# Side-chain recognition between a nanobody and a TcpQ C-terminal domain

The starting design is a nanobody (VHH) set against a protein from Oxalobacteraceae that contains a toxin co-regulated pilus biosynthesis protein Q (TcpQ) C-terminal domain.

Target sequence: MPPAPVKAAPPPLPTWEILPRDRSVRTALERWTASAGWQLSWELAVDYPVVARTSISGTFETAVEAVAQSLERAEVPVKAVMYRGNRVLRIVAKGSE

Starting nanobody: EVQLVESGGGTVQPGGSLRLSCEVSGTTSRIILMGWDRQAPGKQRELVATIFSSGSIDYADSVKGRFAISRDKDKNTVYLEMNNLKPEDTAVYYCDVLIQLGPPLSLSHSWGQGTQVTVSS

Predicted structure:
């Protein structure tokens, strides 16, 4: 979506939501990557339930990193690996890469 | 419940420097990120700098090389060192914090009331 044509206003801060209807983090990230023009490679055998609405303001990279850091203390900790050149996001187990 | 108190704003000449501080209190929850955004008169709010619990840092392109974000983990305080300030940096600067309220993805994003930075001749 192009920025607004008004000369004085910069684009608003993007907001990245995870919603109970996503049911899982993987589904939320599939939605985020589709909207940001990235490809998602979910390389875990497990997924994480969504139990509450969460909203993170910032860039796609900031939001993704915030999610990964929130899962750092999970049973299978998560690492987000981002390749900006070809817009690929890999979600891997922390310590496997 | 979460309280954010910004300080260090003021008026400086172009080329000057300021250091902003933000102390976060009212929580014992894990802090996922702290950062700064800003809003100039008549403009939309924009992201300036973010520091994550891992120590990773991200900056807006317009401030790279001029601004430095840092964190004092012992005091839950984040700083923004602003150097080589320009008139276009004039804005209200807001501190933000993202905390983890519960397992594993219950997060709360909060902002302070802001501190004015003015760069004028």
């Amino acid at each position: 979506m192009p920025p607004a044509p008004v000369k004085a206003a910069p684009p608003p801060l993007p907001t990245w939501e995870i919603l109970p209807r996503d049911r899982s983090v993987r589904t939320a990230l599939e939605r985020w990557t589709a909207s940001a023009g990235w490809q998602l490679s979910w390389e875990l055998a497990v997924d994480y339930p969504v139990v509450a609405r969460t909203s993170i303001s910032g860039t796609f990279e900031t939001a993704v990193e915030a999610v990964a850091q929130s899962l750092e203390r999970a049973e299978v900790p998560v690492k987000a690996v981002m390749y900006r050149g070809n817009r690929v996001l890999r979600i891997v187990a922390k310590g496997s890469e | 419940e979460v309280q954010l108190v910004e300080s260090g704003g003021g008026t400086v000449q172009p080329g000057g420097s300021l250091r902003l501080s933000c102390e976060v209190s009212g929580t014992t929850s894990r802090i996922i990120l702290m950062g700064w955004d800003r809003q100039a008169p008549g403009k939309q709010r924009e992201l300036v700098a973010t520091i994550f619990s891992s120590g990773s840092i991200d900056y807006a392109d317009s401030v790279k090389g001029r601004f430095a974000i840092s964190r004092d983990k012992d005091k839950n305080t984040v700083y923004l060192e602003m150097n080589n300030l320009k008139p276009e940096d004039t804005a209200v600067y807001y501190c933000d914090v993202l905390i983890q309220l519960g397992p594993p993805l219950s997060l709360s994003h909060s902002w302070g009331q802001g501190t004015q930075v003015t760069v004028s001749s």

All structures and binding effects described here are computed, not measured. Residues are numbered sequentially along each chain, without an antibody numbering scheme.

The nanobody's CDR1 and CDR2 lie against a target helix that presents T62, E65, A66, Q69 and S70. CDR3 runs along the target strand from T54 to S57 and reaches the hydrophobic target residues I18, V25 and V67. The framework touches the target's proline-rich N-terminal stretch.

Every swap is in the nanobody. Each mutant is made from, and compared with, the parent sequence, meaning the best design up to that point.

## P103W+L107I

In CDR3, P103 grazes target V51, while L107 rests on target T54, I56 and S70. Once P103W+L107I is in the sequence, predicted affinity is lower, and the parent stays.

W103 reaches target L71, R73 and A74, but I107 retains only T54. Lost packing at 107 may outweigh the tryptophan's new contacts, though the pair does not separate the effects.

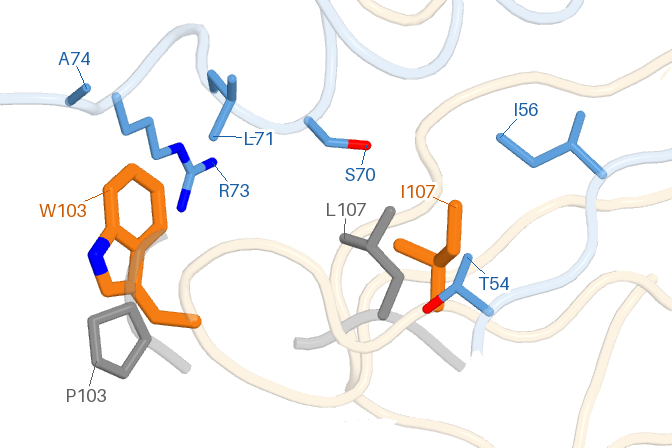
P103W+L107I near target T54, I56, S70, L71, R73 and A74, with old side chains gray, new ones orange and target residues blue. These views use one predicted model apiece and draw its polar contacts as dashes; the text counts only contacts that most of the models share.

## I32P

I32 of CDR1 lies against target A66, Q69 and S70. In the event of I32P, computed affinity decreases, so isoleucine is kept.

Proline merely brushes Q69 and S70 and leaves A66. Its short ring probably covers less of the helix, and it may also constrain the loop's backbone.

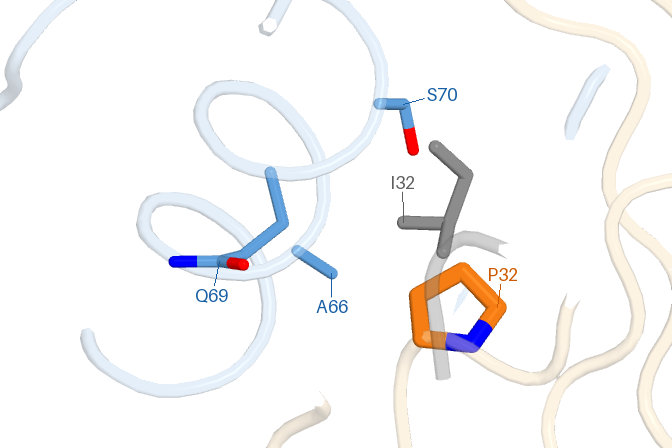
I32P beside target A66, Q69 and S70.

## T50S+S53E

In CDR2, T50 lightly touches target T62, and S53 hydrogen-bonds to target Q69. After T50S+S53E, predicted affinity is about the same, and the parent is unchanged.

S50 has no lasting contact. E53 exchanges the bonding to Q69 for a salt bridge with target R73, while binder I32 loses Q69 and S70. Gains and losses appear to cancel.

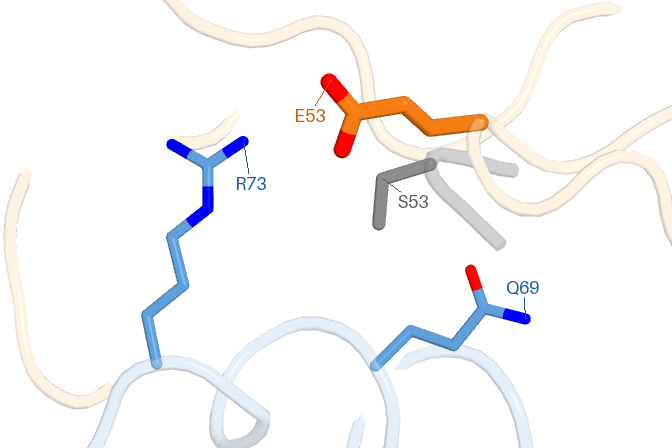
S53E with target Q69 and R73.

## F52H

F52 of CDR2 spans target T62, E65 and Q69 along the helix. The F52H variant is predicted to leave the nanobody less able to bind, and it is set aside.

Histidine keeps T62 and E65 but not Q69, and binder S54 shifts a hydrogen bond from Q69 to E65. The smaller, more polar ring is probably a poorer cover for this face.

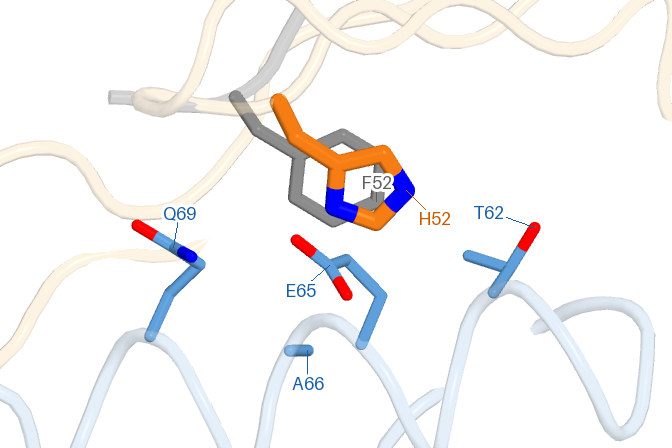
F52H against target T62, E65, A66 and Q69.

## Q100E

Q100 of CDR3 leans on target S70 and hydrogen-bonds to its backbone. Once Q100E is in the sequence, modelled affinity is higher, and this mutant becomes the parent.

E100 hydrogen-bonds to S70 itself. Binder L105 gains packing and a backbone hydrogen bond there, while binder L107 lets go of target T54 and S70. A carboxylate is a good acceptor for a serine hydroxyl, and it may help settle CDR3 against the helix.

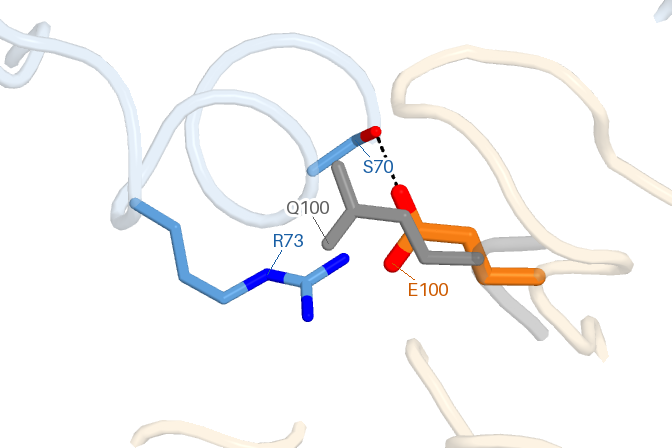
Q100E near target S70 and R73.

## P104L

P104 of CDR3 skims target V51, S70 and L71. In the event of P104L, affinity is expected to decrease, so proline remains.

Leucine settles against target P49 and V51, but binder E100 and L105 lose their hydrogen bonds to S70. Proline's value plausibly lies in shaping the loop so that its neighbors can bond.

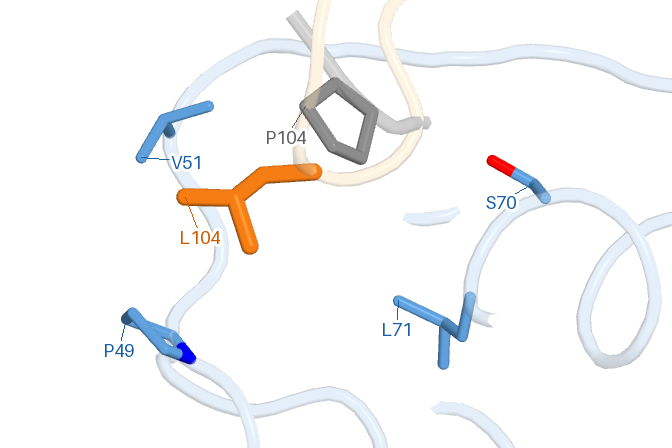
P104L among target P49, V51, S70 and L71.

## I32K

This swap puts a positive charge at I32, which covers target A66, Q69 and S70. After I32K, predicted affinity is much lower, and the parent stands.

Lysine keeps only Q69 of these and forms a salt bridge with target E72. Binder R30 loses its own bridge to E72 and its hydrogen bond to the Q69 backbone. The new ion pair thus seems to displace an existing one while giving up nonpolar cover over A66.

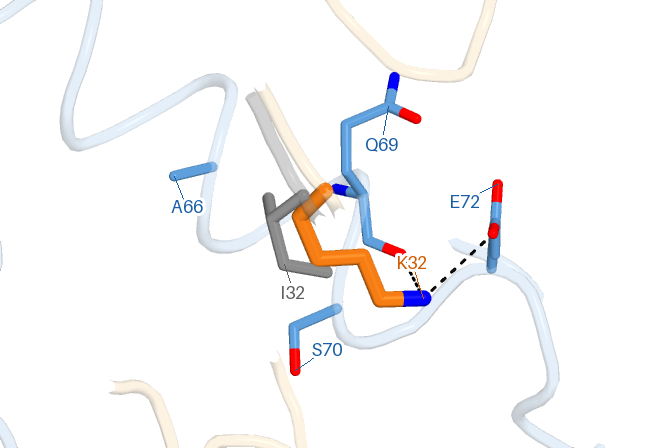
I32K with target A66, Q69, S70 and E72.

## L98Y+G102D

In CDR3, L98 sits against target I56, and G102 has no persistent partner. The L98Y+G102D variant is predicted to be far less able to bind, and neither swap is kept.

Tyrosine still meets I56 and hydrogen-bonds to the backbone of target S57, but binder H109 and W111 lose their hold on S57. D102 finds no partner. The larger ring may crowd its neighbors, or the loop may need glycine's flexibility.

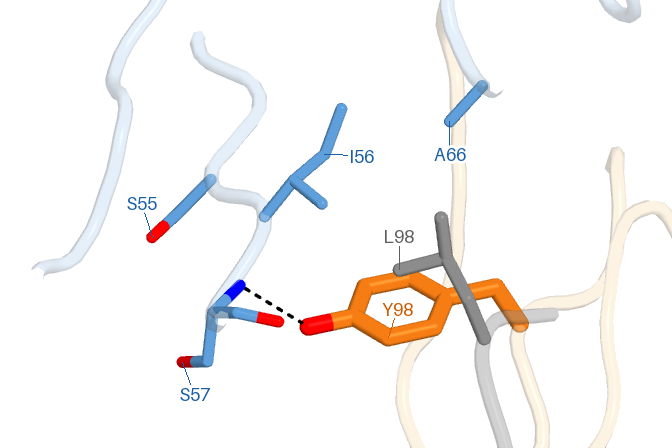
L98Y near target S55, I56, S57 and A66.

## L33I+F52M

L33 of CDR1 makes glancing contact with target T62 and A66, while F52 lies across target T62, E65 and Q69. Once L33I+F52M is in the sequence, computed affinity is lower, and the parent is retained.

I33 touches as lightly as leucine does. M52 meets E65 and A66 but gives up T62 and Q69. As with histidine, reduced coverage of the helix is a plausible cause, although L33I may contribute.

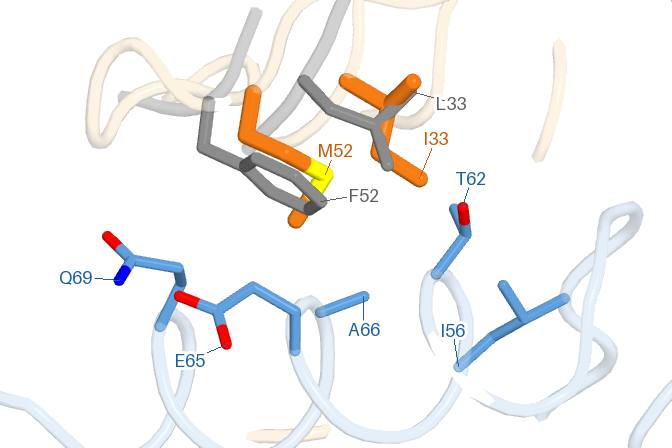
L33I+F52M beside target I56, T62, E65, A66 and Q69.

## S56K

S56 of CDR2 makes no consistent contact with the target. In the event of S56K, predicted affinity increases, and the swap joins Q100E in the parent.

Lysine lies along target E65 and forms a salt bridge with it. Unlike lysine at 32, it costs no existing contact, which probably explains why this ion pair pays.

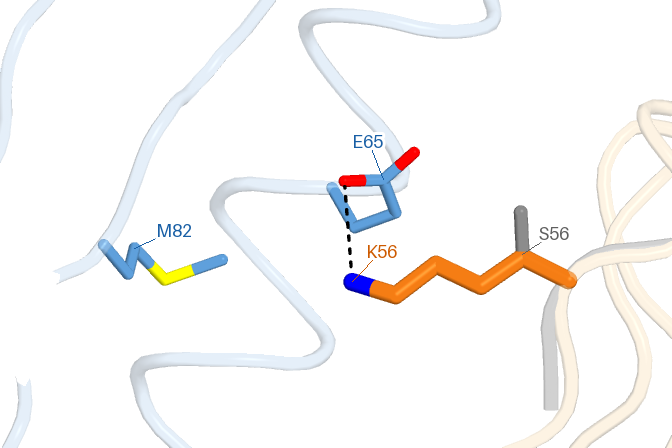
S56K with target E65 and M82.

## L33Y

Here L33, only just in reach of target T62 and A66, is changed alone. After L33Y, modelled affinity is lower, so leucine stays.

Tyrosine presses on T62 and A66 and hydrogen-bonds to the backbone of target S57, while binder S54 loses its backbone hydrogen bond to target Q69. The bulky ring may nudge CDR2 out of place, but the contacts do not fully explain the decline.

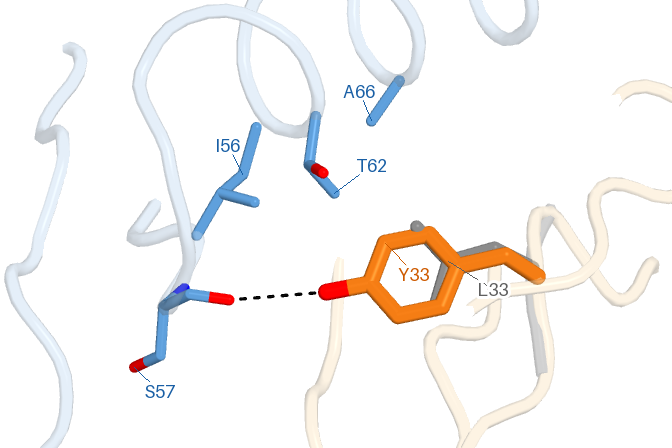
L33Y among target I56, S57, T62 and A66.

## R30K+L107N

R30 of CDR1 hydrogen-bonds to the backbone of target Q69, pairs with target E72 and lies against the like-charged target R73. L107 now rests on target I56. The R30K+L107N variant is predicted to be much less able to bind, and it is dropped.

Lysine keeps the salt bridge but loses the hydrogen bond and the packing against R73. N107 gains a backbone hydrogen bond to target T54 but abandons I56, and binder L105 loses its bond to target S70. Losing either the guanidinium group or the hydrophobic side chain could be responsible.

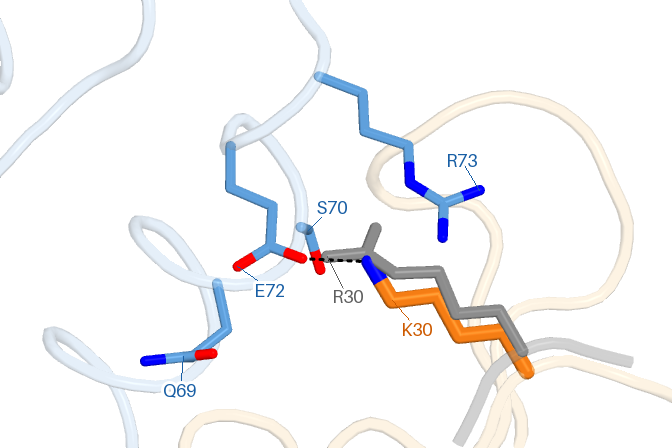
R30K near target Q69, S70, E72 and R73.

## S54T

Binder S54, in CDR2, hydrogen-bonds to target Q69 through side chain and backbone. Once S54T is in the sequence, affinity is expected to be lower, and serine is kept.

Threonine retains the side-chain bond and adds packing against Q69, but the backbone bond disappears. Its extra methyl group may hinder the close approach that serine allows.

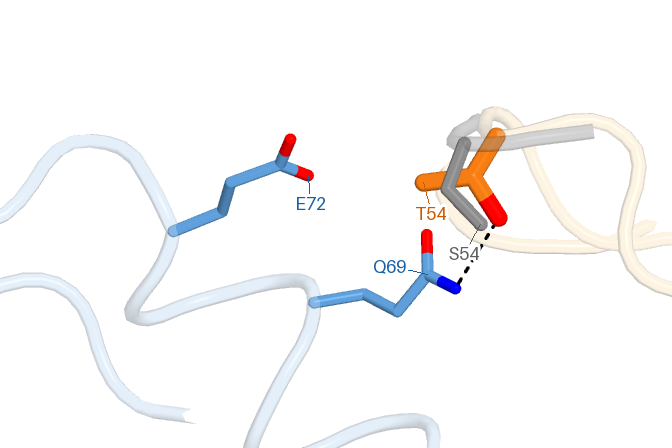
S54T beside target Q69 and E72.

## I32T

This swap keeps the branched shape of I32, which contacts target A66, Q69 and S70, in a smaller, polar form. In the event of I32T, computed affinity falls sharply, and the parent holds.

Threonine still touches A66 and Q69, but both it and binder L105 lose packing against S70. Taken with proline and lysine, the result suggests that this position needs a sizable nonpolar side chain.

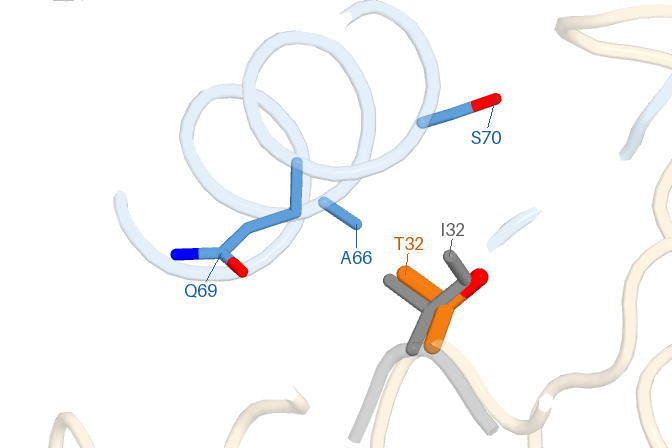
I32T against target A66, Q69 and S70.

## D58F+L107F

D58 of CDR2 has no stable target partner, and L107 contacts target I56. After D58F+L107F, predicted affinity is higher, and both swaps enter the parent.

F58 lies on target E61, T62 and E65, replacing a negative charge next to those glutamates. F107 spans target I56, A66 and S70, with a backbone hydrogen bond to target T54. In the framework, L47 reaches target T59, and D61 pairs with target R84, although binder K64 brings a like charge close.

Binder I32 loses Q69 and S70, and binder S53 loses a hydrogen bond to Q69. Broader aromatic packing probably outweighs these losses, but neither phenylalanine can be credited alone.

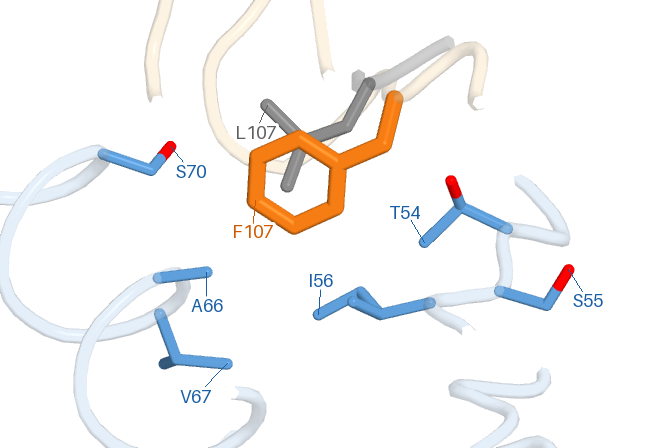
L107F among target T54, S55, I56, A66, V67 and S70.

## L98T

L98 still rests against target I56. The L98T variant is predicted to leave the nanobody less able to bind, and it is not carried forward.

Threonine makes no sustained contact, and binder H109 slides from target S57 toward S55 and I56. Since H109 also leaves S57 in the tyrosine mutant, leucine may be the size that covers I56 while keeping this neighbor in place.

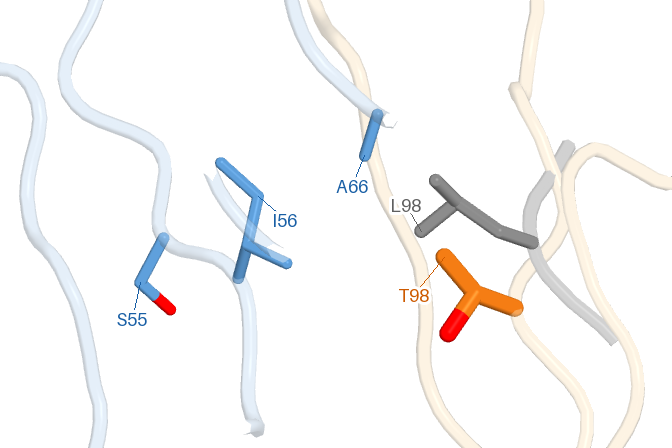
L98T near target S55, I56 and A66.

## What the target asks of a binder

The best design overall carries S56K+D58F+Q100E+L107F. It is predicted to bind far better than the starting design, with a confidently modelled interface.

Final nanobody: EVQLVESGGGTVQPGGSLRLSCEVSGTTSRIILMGWDRQAPGKQRELVATIFSSGKIFYADSVKGRFAISRDKDKNTVYLEMNNLKPEDTAVYYCDVLIELGPPLSFSHSWGQGTQVTVSS

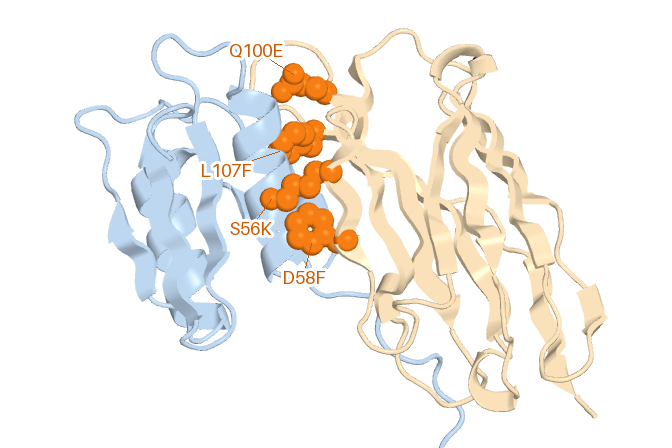
The whole final complex, with the target pale blue, the nanobody pale orange and side chains that differ from the start as orange spheres.

The predictions favor nonpolar cover over the target's helix and adjoining strand. Binder I32 sits on A66, F52 spans the helix from T62 to Q69, and L98 covers I56. Phenylalanines at binder 58 and 107, favored as a pair, extend this surface, and binder L105 meets target V67 and L71.

Around that core, the models favor well-matched polar groups: binder K56 for target E65, a small serine at binder 54 for Q69, and binder E100 for S70, with binder P104 apparently shaping the loop. Binder R30 engages target E72 and the Q69 backbone, and binder H109 holds the backbone of target S57.

The predictions argue against proline or polar side chains at binder 32, smaller or more polar ones at 52 and 98, and added bulk at 33 or 54. A new salt bridge or hydrogen bond is most promising where it leaves its neighbors' interactions intact.